The target is GDP-mannose pyrophosphatase from Neisseriales.

Target sequence: MDLTENRIDGDVVYQGGFFEVTRDQVRLPGGRTSQREFIRHPGAVAVFAALPDGRLVFERQFRYPAGREFLEIPAGKIDPHESPLATARRELLEETGYAAAHWWQLPTGYPCIGYSDERIVYFVAEGLVSGERRLDEGEFLEVLTLSLDEVRRLAASGELCDGKTLAGLYWYEQFLAGRIERIAAV

Starting minibinder: GSEDAAEYLEALLEILENAENDEDADALEEEYSAVFEEELREADDEEAEELRERKRRFEEEYERRRRER

All structures and effects on binding described here came from computer modeling, and none of them has been checked by experiment.

## Mutant 1: A27L

A27L made the binder far superior to the starting design by the score. Position 27 sits on the binder's second helix, facing target A101 and V129, both on strands, and G127 in a loop. Alanine only grazed these residues, whereas leucine reached far enough to nestle against them.

This patch of the target is small-residue and aliphatic in character, with no side-chain charge to satisfy. The likely explanation is that leucine filled space that a methyl group had left open and buried more nonpolar surface. The A27L mutant became the parent.

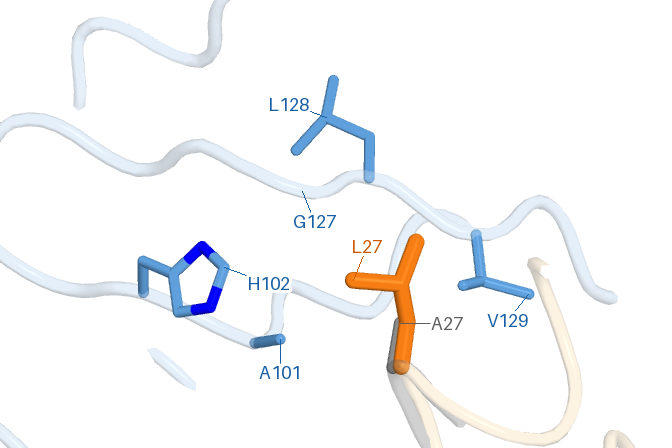
A27L beside target A101, H102, G127, L128 and V129, with the old side chain in gray, the new one in orange and the target's residues in blue. In every panel, a dashed line is a polar contact in that particular model; only those that persist from model to model count as bonds in the text.

## Mutant 2: L28A

By the score, L28A was about level with the parent. The leucine, next along the second helix, had rested against target V129, and alanine kept only a marginal contact there. Elsewhere, binder I15 picked up contacts with target V129 and S130, while binder Y8 lost touch with target R90.

I15 may have made up for the missing leucine by covering V129 from the first helix. In any case, a large side chain at position 28 did not appear essential. The parent kept L28.

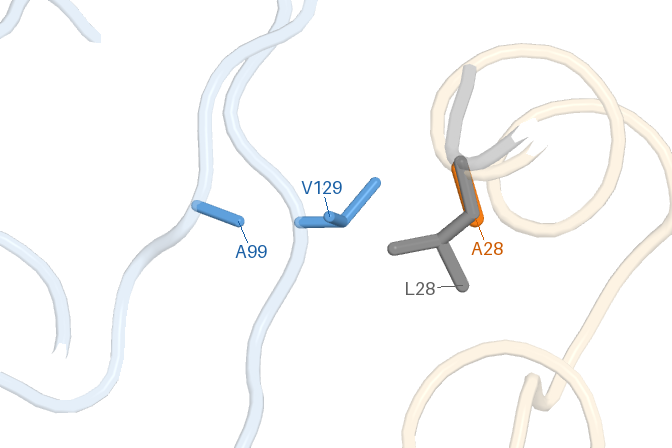
L28A shown with target A99 and V129.

## Mutant 3: Y8L and E31L

The pairing of Y8L with E31L was inferior by the score. Y8, on the binder's first helix, had lain against R89, R90 and L93 of a target helix. Leucine made only glancing contact with R89 and L93 and none with R90. On the second helix, E31 had touched target R89 and A100 and formed a salt bridge with R89. Leucine there stayed against both residues but could not pair with the charge.

The mutant thus gave up both a broad aromatic surface and an ion pair around the same arginine. Either loss could explain the decline, and their shares could not be separated. Neither change was kept.

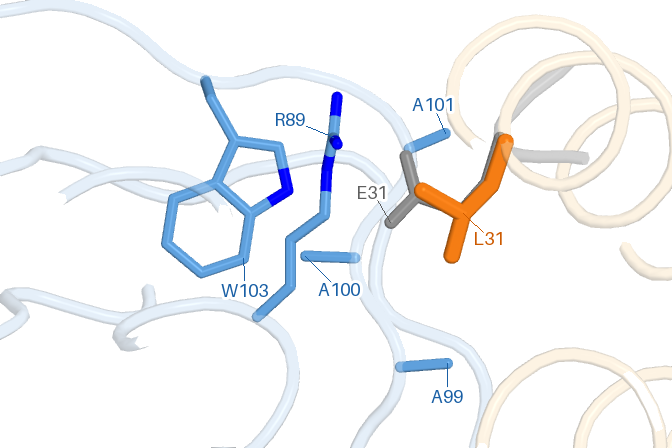
E31L shown with target R89, A99, A100, A101 and W103.

## Mutant 4: E38Q

E38Q left the score essentially unchanged. E38, farther along the binder's second helix, had made its own salt bridge with target R89, and glutamine replaced that with a hydrogen bond to the same residue.

Glutamine has nearly the shape of glutamate, and its carbonyl oxygen can still accept a hydrogen bond from arginine. A negative charge at position 38 therefore seemed dispensable, perhaps because binder E31 already offered R89 a counter-charge. The parent stayed as it was.

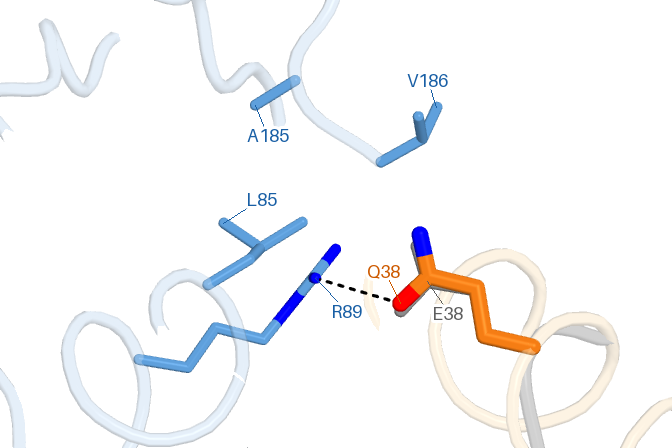
E38Q shown with target L85, R89, A185 and V186.

## Mutant 5: Y8Q

With Y8Q alone, the design was far inferior to the parent by the score. Where tyrosine had spanned target R89, R90 and L93, glutamine held on to R90 only. The disturbance also spread: binder V35 lost its contact with R89, and binder E38 lost its salt bridge. Binder D4 now lay near target E94 instead of E82, and binder L12 and E30 settled against target L93 and A101, respectively, without rescuing the result.

A flat aromatic ring is well suited to lying across arginine side chains and a neighboring leucine. Neither glutamine here nor leucine in mutant 3 reproduced that coverage, which suggests that the ring helped seat the binder on the target helix. Y8 was retained.

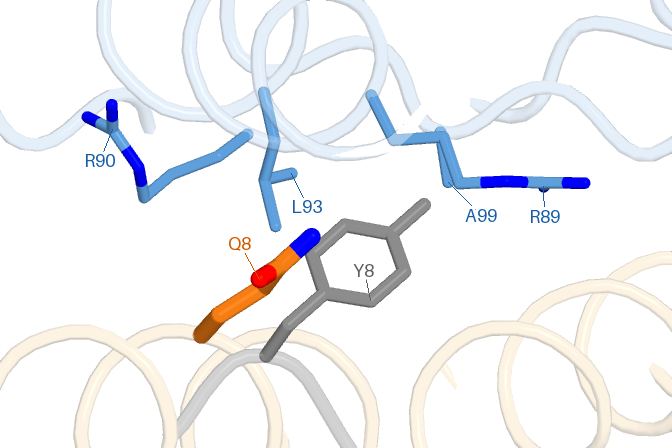
Y8Q shown with target R89, R90, L93 and A99.

## Mutant 6: E30L

The E30L mutant was comparable to the parent by the score. E30, on the second helix, had formed a hydrogen bond with target H102. Leucine cannot make that bond and leaned against the adjacent A101 instead.

A polar contact was traded for a nonpolar one with no clear net effect. Either the two were worth about the same, or neither contributed much. The change was not carried forward.

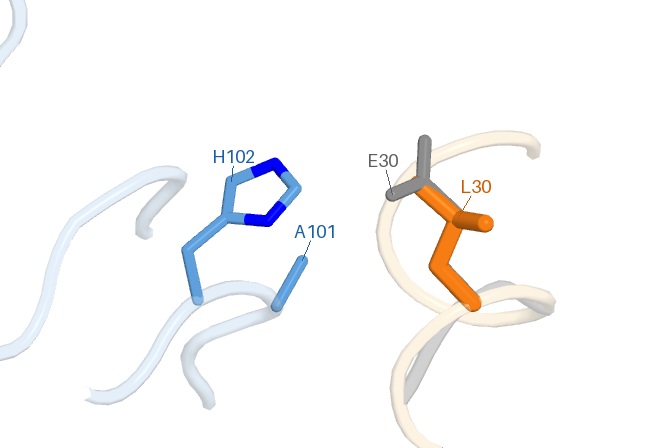
E30L shown with target A101 and H102.

## Mutant 7: E38W

Changing E38 to tryptophan gave a mutant neither superior nor inferior by the score. The salt bridge with target R89 disappeared, and the large indole ring merely brushed target S83.

Unlike glutamine, tryptophan kept no bond to R89, so this was stronger evidence that the interaction was optional. The extra bulk also found little to lie against, a reminder that a large hydrophobic residue needs a matching surface to be useful. E38 remained in the parent.

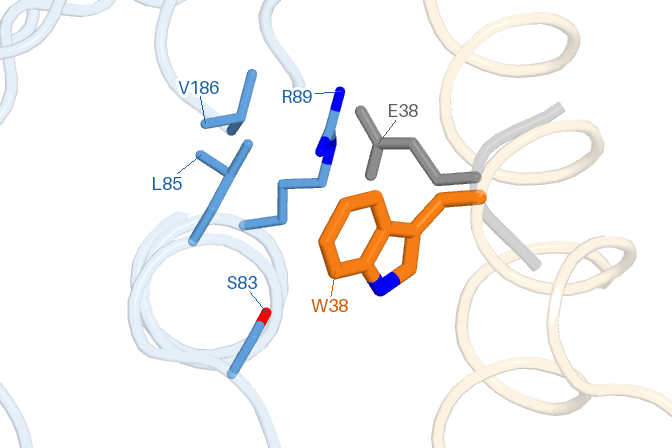
E38W shown with target S83, L85, R89 and V186.

## Mutant 8: E30R

E30R reversed a charge, yet the score stayed about where it was. Like the glutamate, arginine formed a hydrogen bond with target H102. It added another to the backbone of target A101 and laid its long side chain along A101 and H102.

These additional contacts brought no evident gain in predicted binding. One possible reason is that hydrogen bonds at an exposed site largely replace bonds to water, and holding a flexible arginine still has its own cost. With acidic, nonpolar and basic residues all performing alike, position 30 looked permissive. The parent was unchanged.

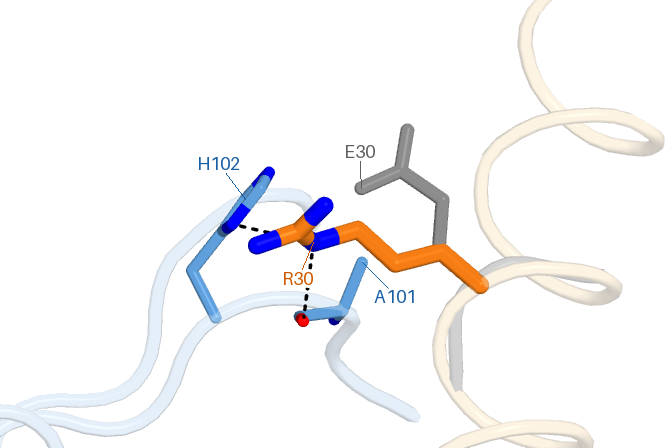
E30R shown with target A101 and H102.

## Mutant 9: E38M

E38M was on a par with the parent by the score. Methionine gave up the salt bridge with target R89 and made only faint contact with L85 and R89 on the target helix.

Glutamate, glutamine, tryptophan and methionine had now all given similar results at this position. The simplest reading is that residue 38 lay at the margin of the interface, where its chemistry mattered little. The methionine was not adopted.

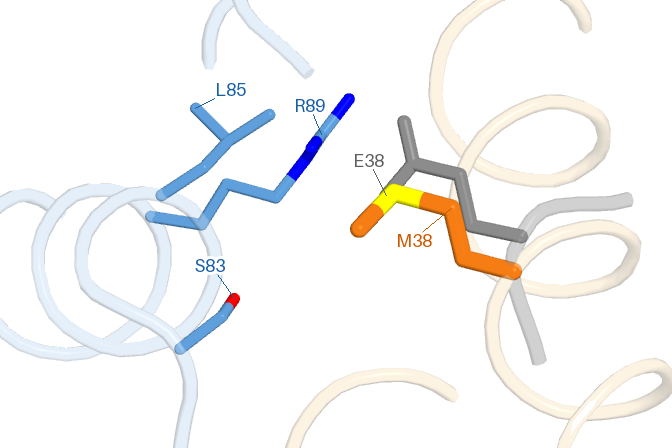
E38M shown with target S83, L85 and R89.

## Mutant 10: D4E and L27Q

Together, D4E and L27Q were far inferior by the score. D4, near the start of the binder's first helix, had sat close to the like charges of D79 and E82 in a target loop. Glutamate was still near D79, though no longer near E82, and it made contact with target R90. At position 27, glutamine touched the same target residues as leucine had: A101, G127 and V129. Binder E31 also gained a hydrogen bond to target W103.

The contacts alone gave little hint of so large a drop. A plausible cause is that glutamine put a polar amide against a nonpolar patch, shedding water without gaining a bonding partner. That would fit mutant 1, but a contribution from D4E could not be excluded. Both changes were dropped.

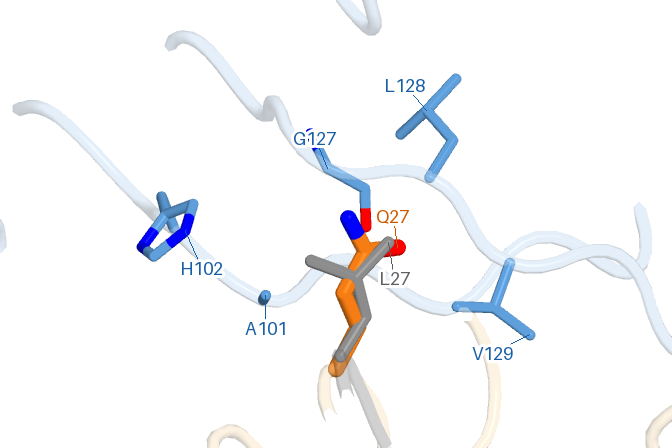
L27Q shown with target A101, H102, G127, L128 and V129.

## Mutant 11: L12M

Although chemically conservative, L12M was far inferior to the parent by the score. L12, on the first helix, had only skimmed target A99, and methionine made no consistent contact with the target.

Losing so slight a contact does not explain the result. The branched leucine may have helped hold the binder's helices in position in a way that flexible methionine did not, but this is conjecture. The parent kept L12.

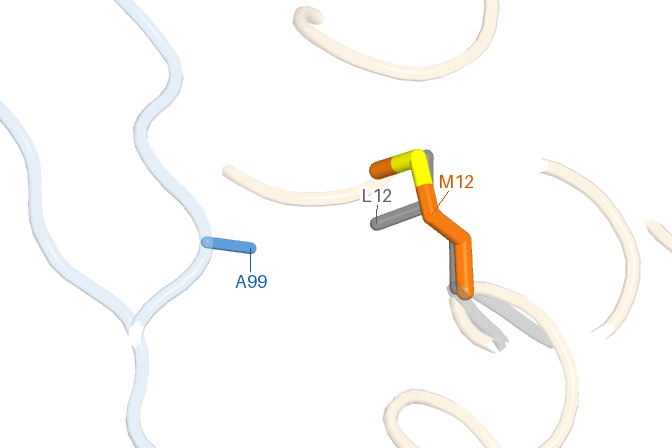
L12M shown with target A99.

## Mutant 12: I15M and E31F

The mutant carrying I15M and E31F came out far inferior by the score. I15, on the first helix, had touched target G131, and methionine extended that contact to L93, A99 and V129. Phenylalanine at position 31 stayed against target R89 and A100 and also reached A99 and A101, but the salt bridge with R89 was gone.

Both new side chains touched more of the target, and predicted binding still fell. As in mutant 3, a hydrophobic residue had displaced the glutamate beside R89, which may have left that charge poorly compensated. Crowding was also possible, since both new residues reached A99. The blame could not be assigned to one change, and the pair was discarded.

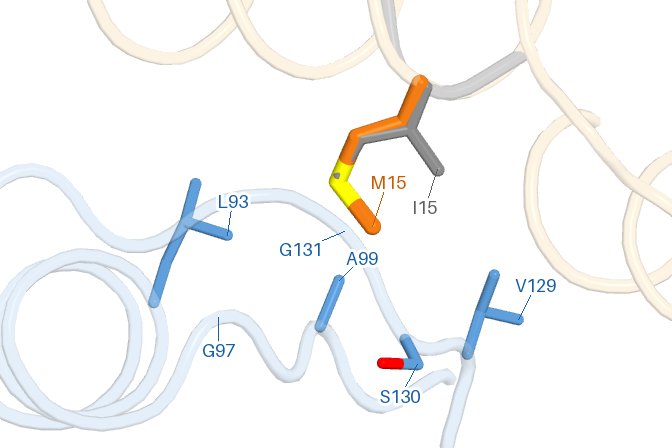
I15M shown with target L93, G97, A99, V129, S130 and G131.

## Mutant 13: D4Q and I15M

Combining D4Q with I15M produced a design superior to the parent by the score. Glutamine at position 4 removed the negative charge that had been close to target D79 and E82, formed a hydrogen bond with D79 and rested against R90. Methionine at position 15 kept the isoleucine's contact with G131 and stretched across target A99, V129 and S130.

Both changes made chemical sense: a neutral amide can donate a hydrogen bond to a carboxylate that would repel aspartate, and a long, unbranched side chain can follow a shallow surface. Neither was tested alone, so the credit belonged to the pair. The result did show that M15 could be accommodated, pointing to E31F, or its combination with M15, as the trouble in mutant 12. This mutant became the parent, now carrying D4Q, I15M and A27L.

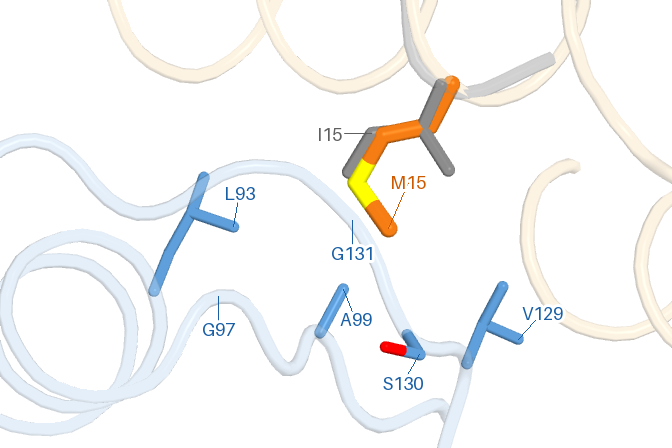
I15M shown with target L93, G97, A99, V129, S130 and G131.

## Mutant 14: Q4R and L27V

Against the new parent, Q4R with L27V was far inferior by the score. Arginine replaced the glutamine's hydrogen bond to target D79 with a salt bridge and touched E82 and R90, but it also brought a positive charge close to R90. Valine at position 27 kept contact with target A101 and V129 while falling short of G127. In addition, binder E30 lost its hydrogen bond to H102, and binder E31 no longer lay as snugly against R89.

Valine is shorter than leucine and less favorable in a helix, so it may have undone some of the fit gained in mutant 1. Repulsion from R90 may also have offset the new salt bridge. The two effects could not be told apart, and neither change was kept.

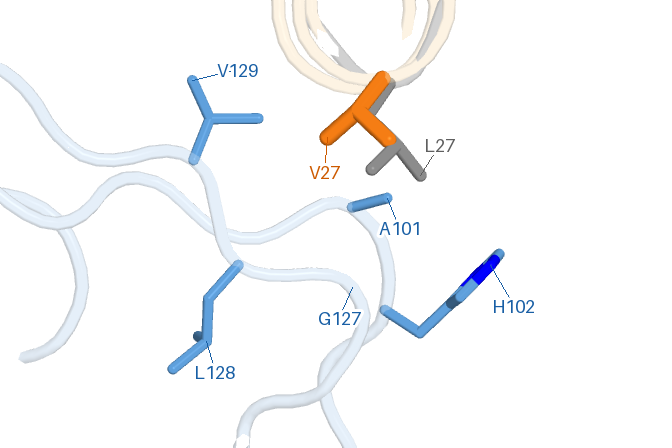
L27V shown with target A101, H102, G127, L128 and V129.

## Mutant 15: L28H

L28H was far inferior to the parent by the score. Leucine had lain against target V129, but with histidine the model could not place the binder reliably, so there were no trustworthy new contacts to compare.

Alanine had been tolerated here, albeit in the earlier parent, so the loss of leucine alone seems an unlikely cause. More probably, a rigid, polar ring was a poor fit beside V129 or against the binder's other helix. The parent kept L28.

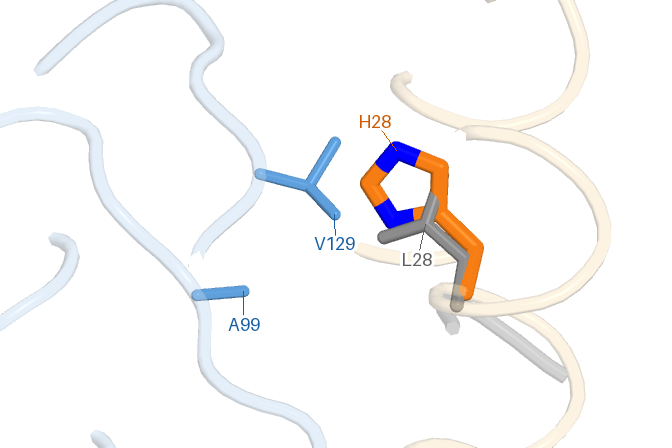
L28H shown with target A99 and V129.

## The resulting design and what the target wants

The best design overall was mutant 13, which differed from the start by D4Q, I15M and A27L. It was far superior to the starting design by the score, and its interface was modeled with confidence.

Final sequence: GSEQAAEYLEALLEMLENAENDEDADLLEEEYSAVFEEELREADDEEAEELRERKRRFEEEYERRRRER

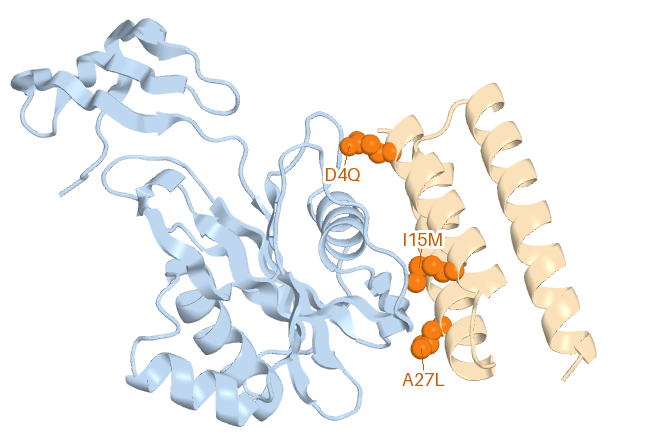
The final complex, with the target in pale blue, the binder in pale orange and the side chains that differ from the start as orange spheres.

The predictions favored a binder that covered both the nonpolar patch around target V129 and the target helix bearing R89, R90 and L93. The clearest evidence was for leucine at binder position 27, filling the space by A101, G127 and V129, and for tyrosine at position 8, lying across the helix. Alanine at 27 and glutamine at 8 were each much poorer. Designs with glutamine or valine at 27, or leucine at 8, also lost ground, though always alongside another change.

With less certainty, the predictions favored glutamate at binder position 31 to pair with target R89, and the combination of a neutral glutamine at 4, between target D79 and R90, with methionine at 15, across A99 and V129 to G131. Binder position 12 preferred leucine to methionine despite scant target contact, and position 28 accepted leucine or alanine but not histidine. Positions 30 and 38 tolerated every residue tried and offered no gain. The changes to avoid, as modeled, were polar side chains against the V129 patch, loss of the ring at position 8, and hydrophobic replacements for E31, even when they touched more of the target.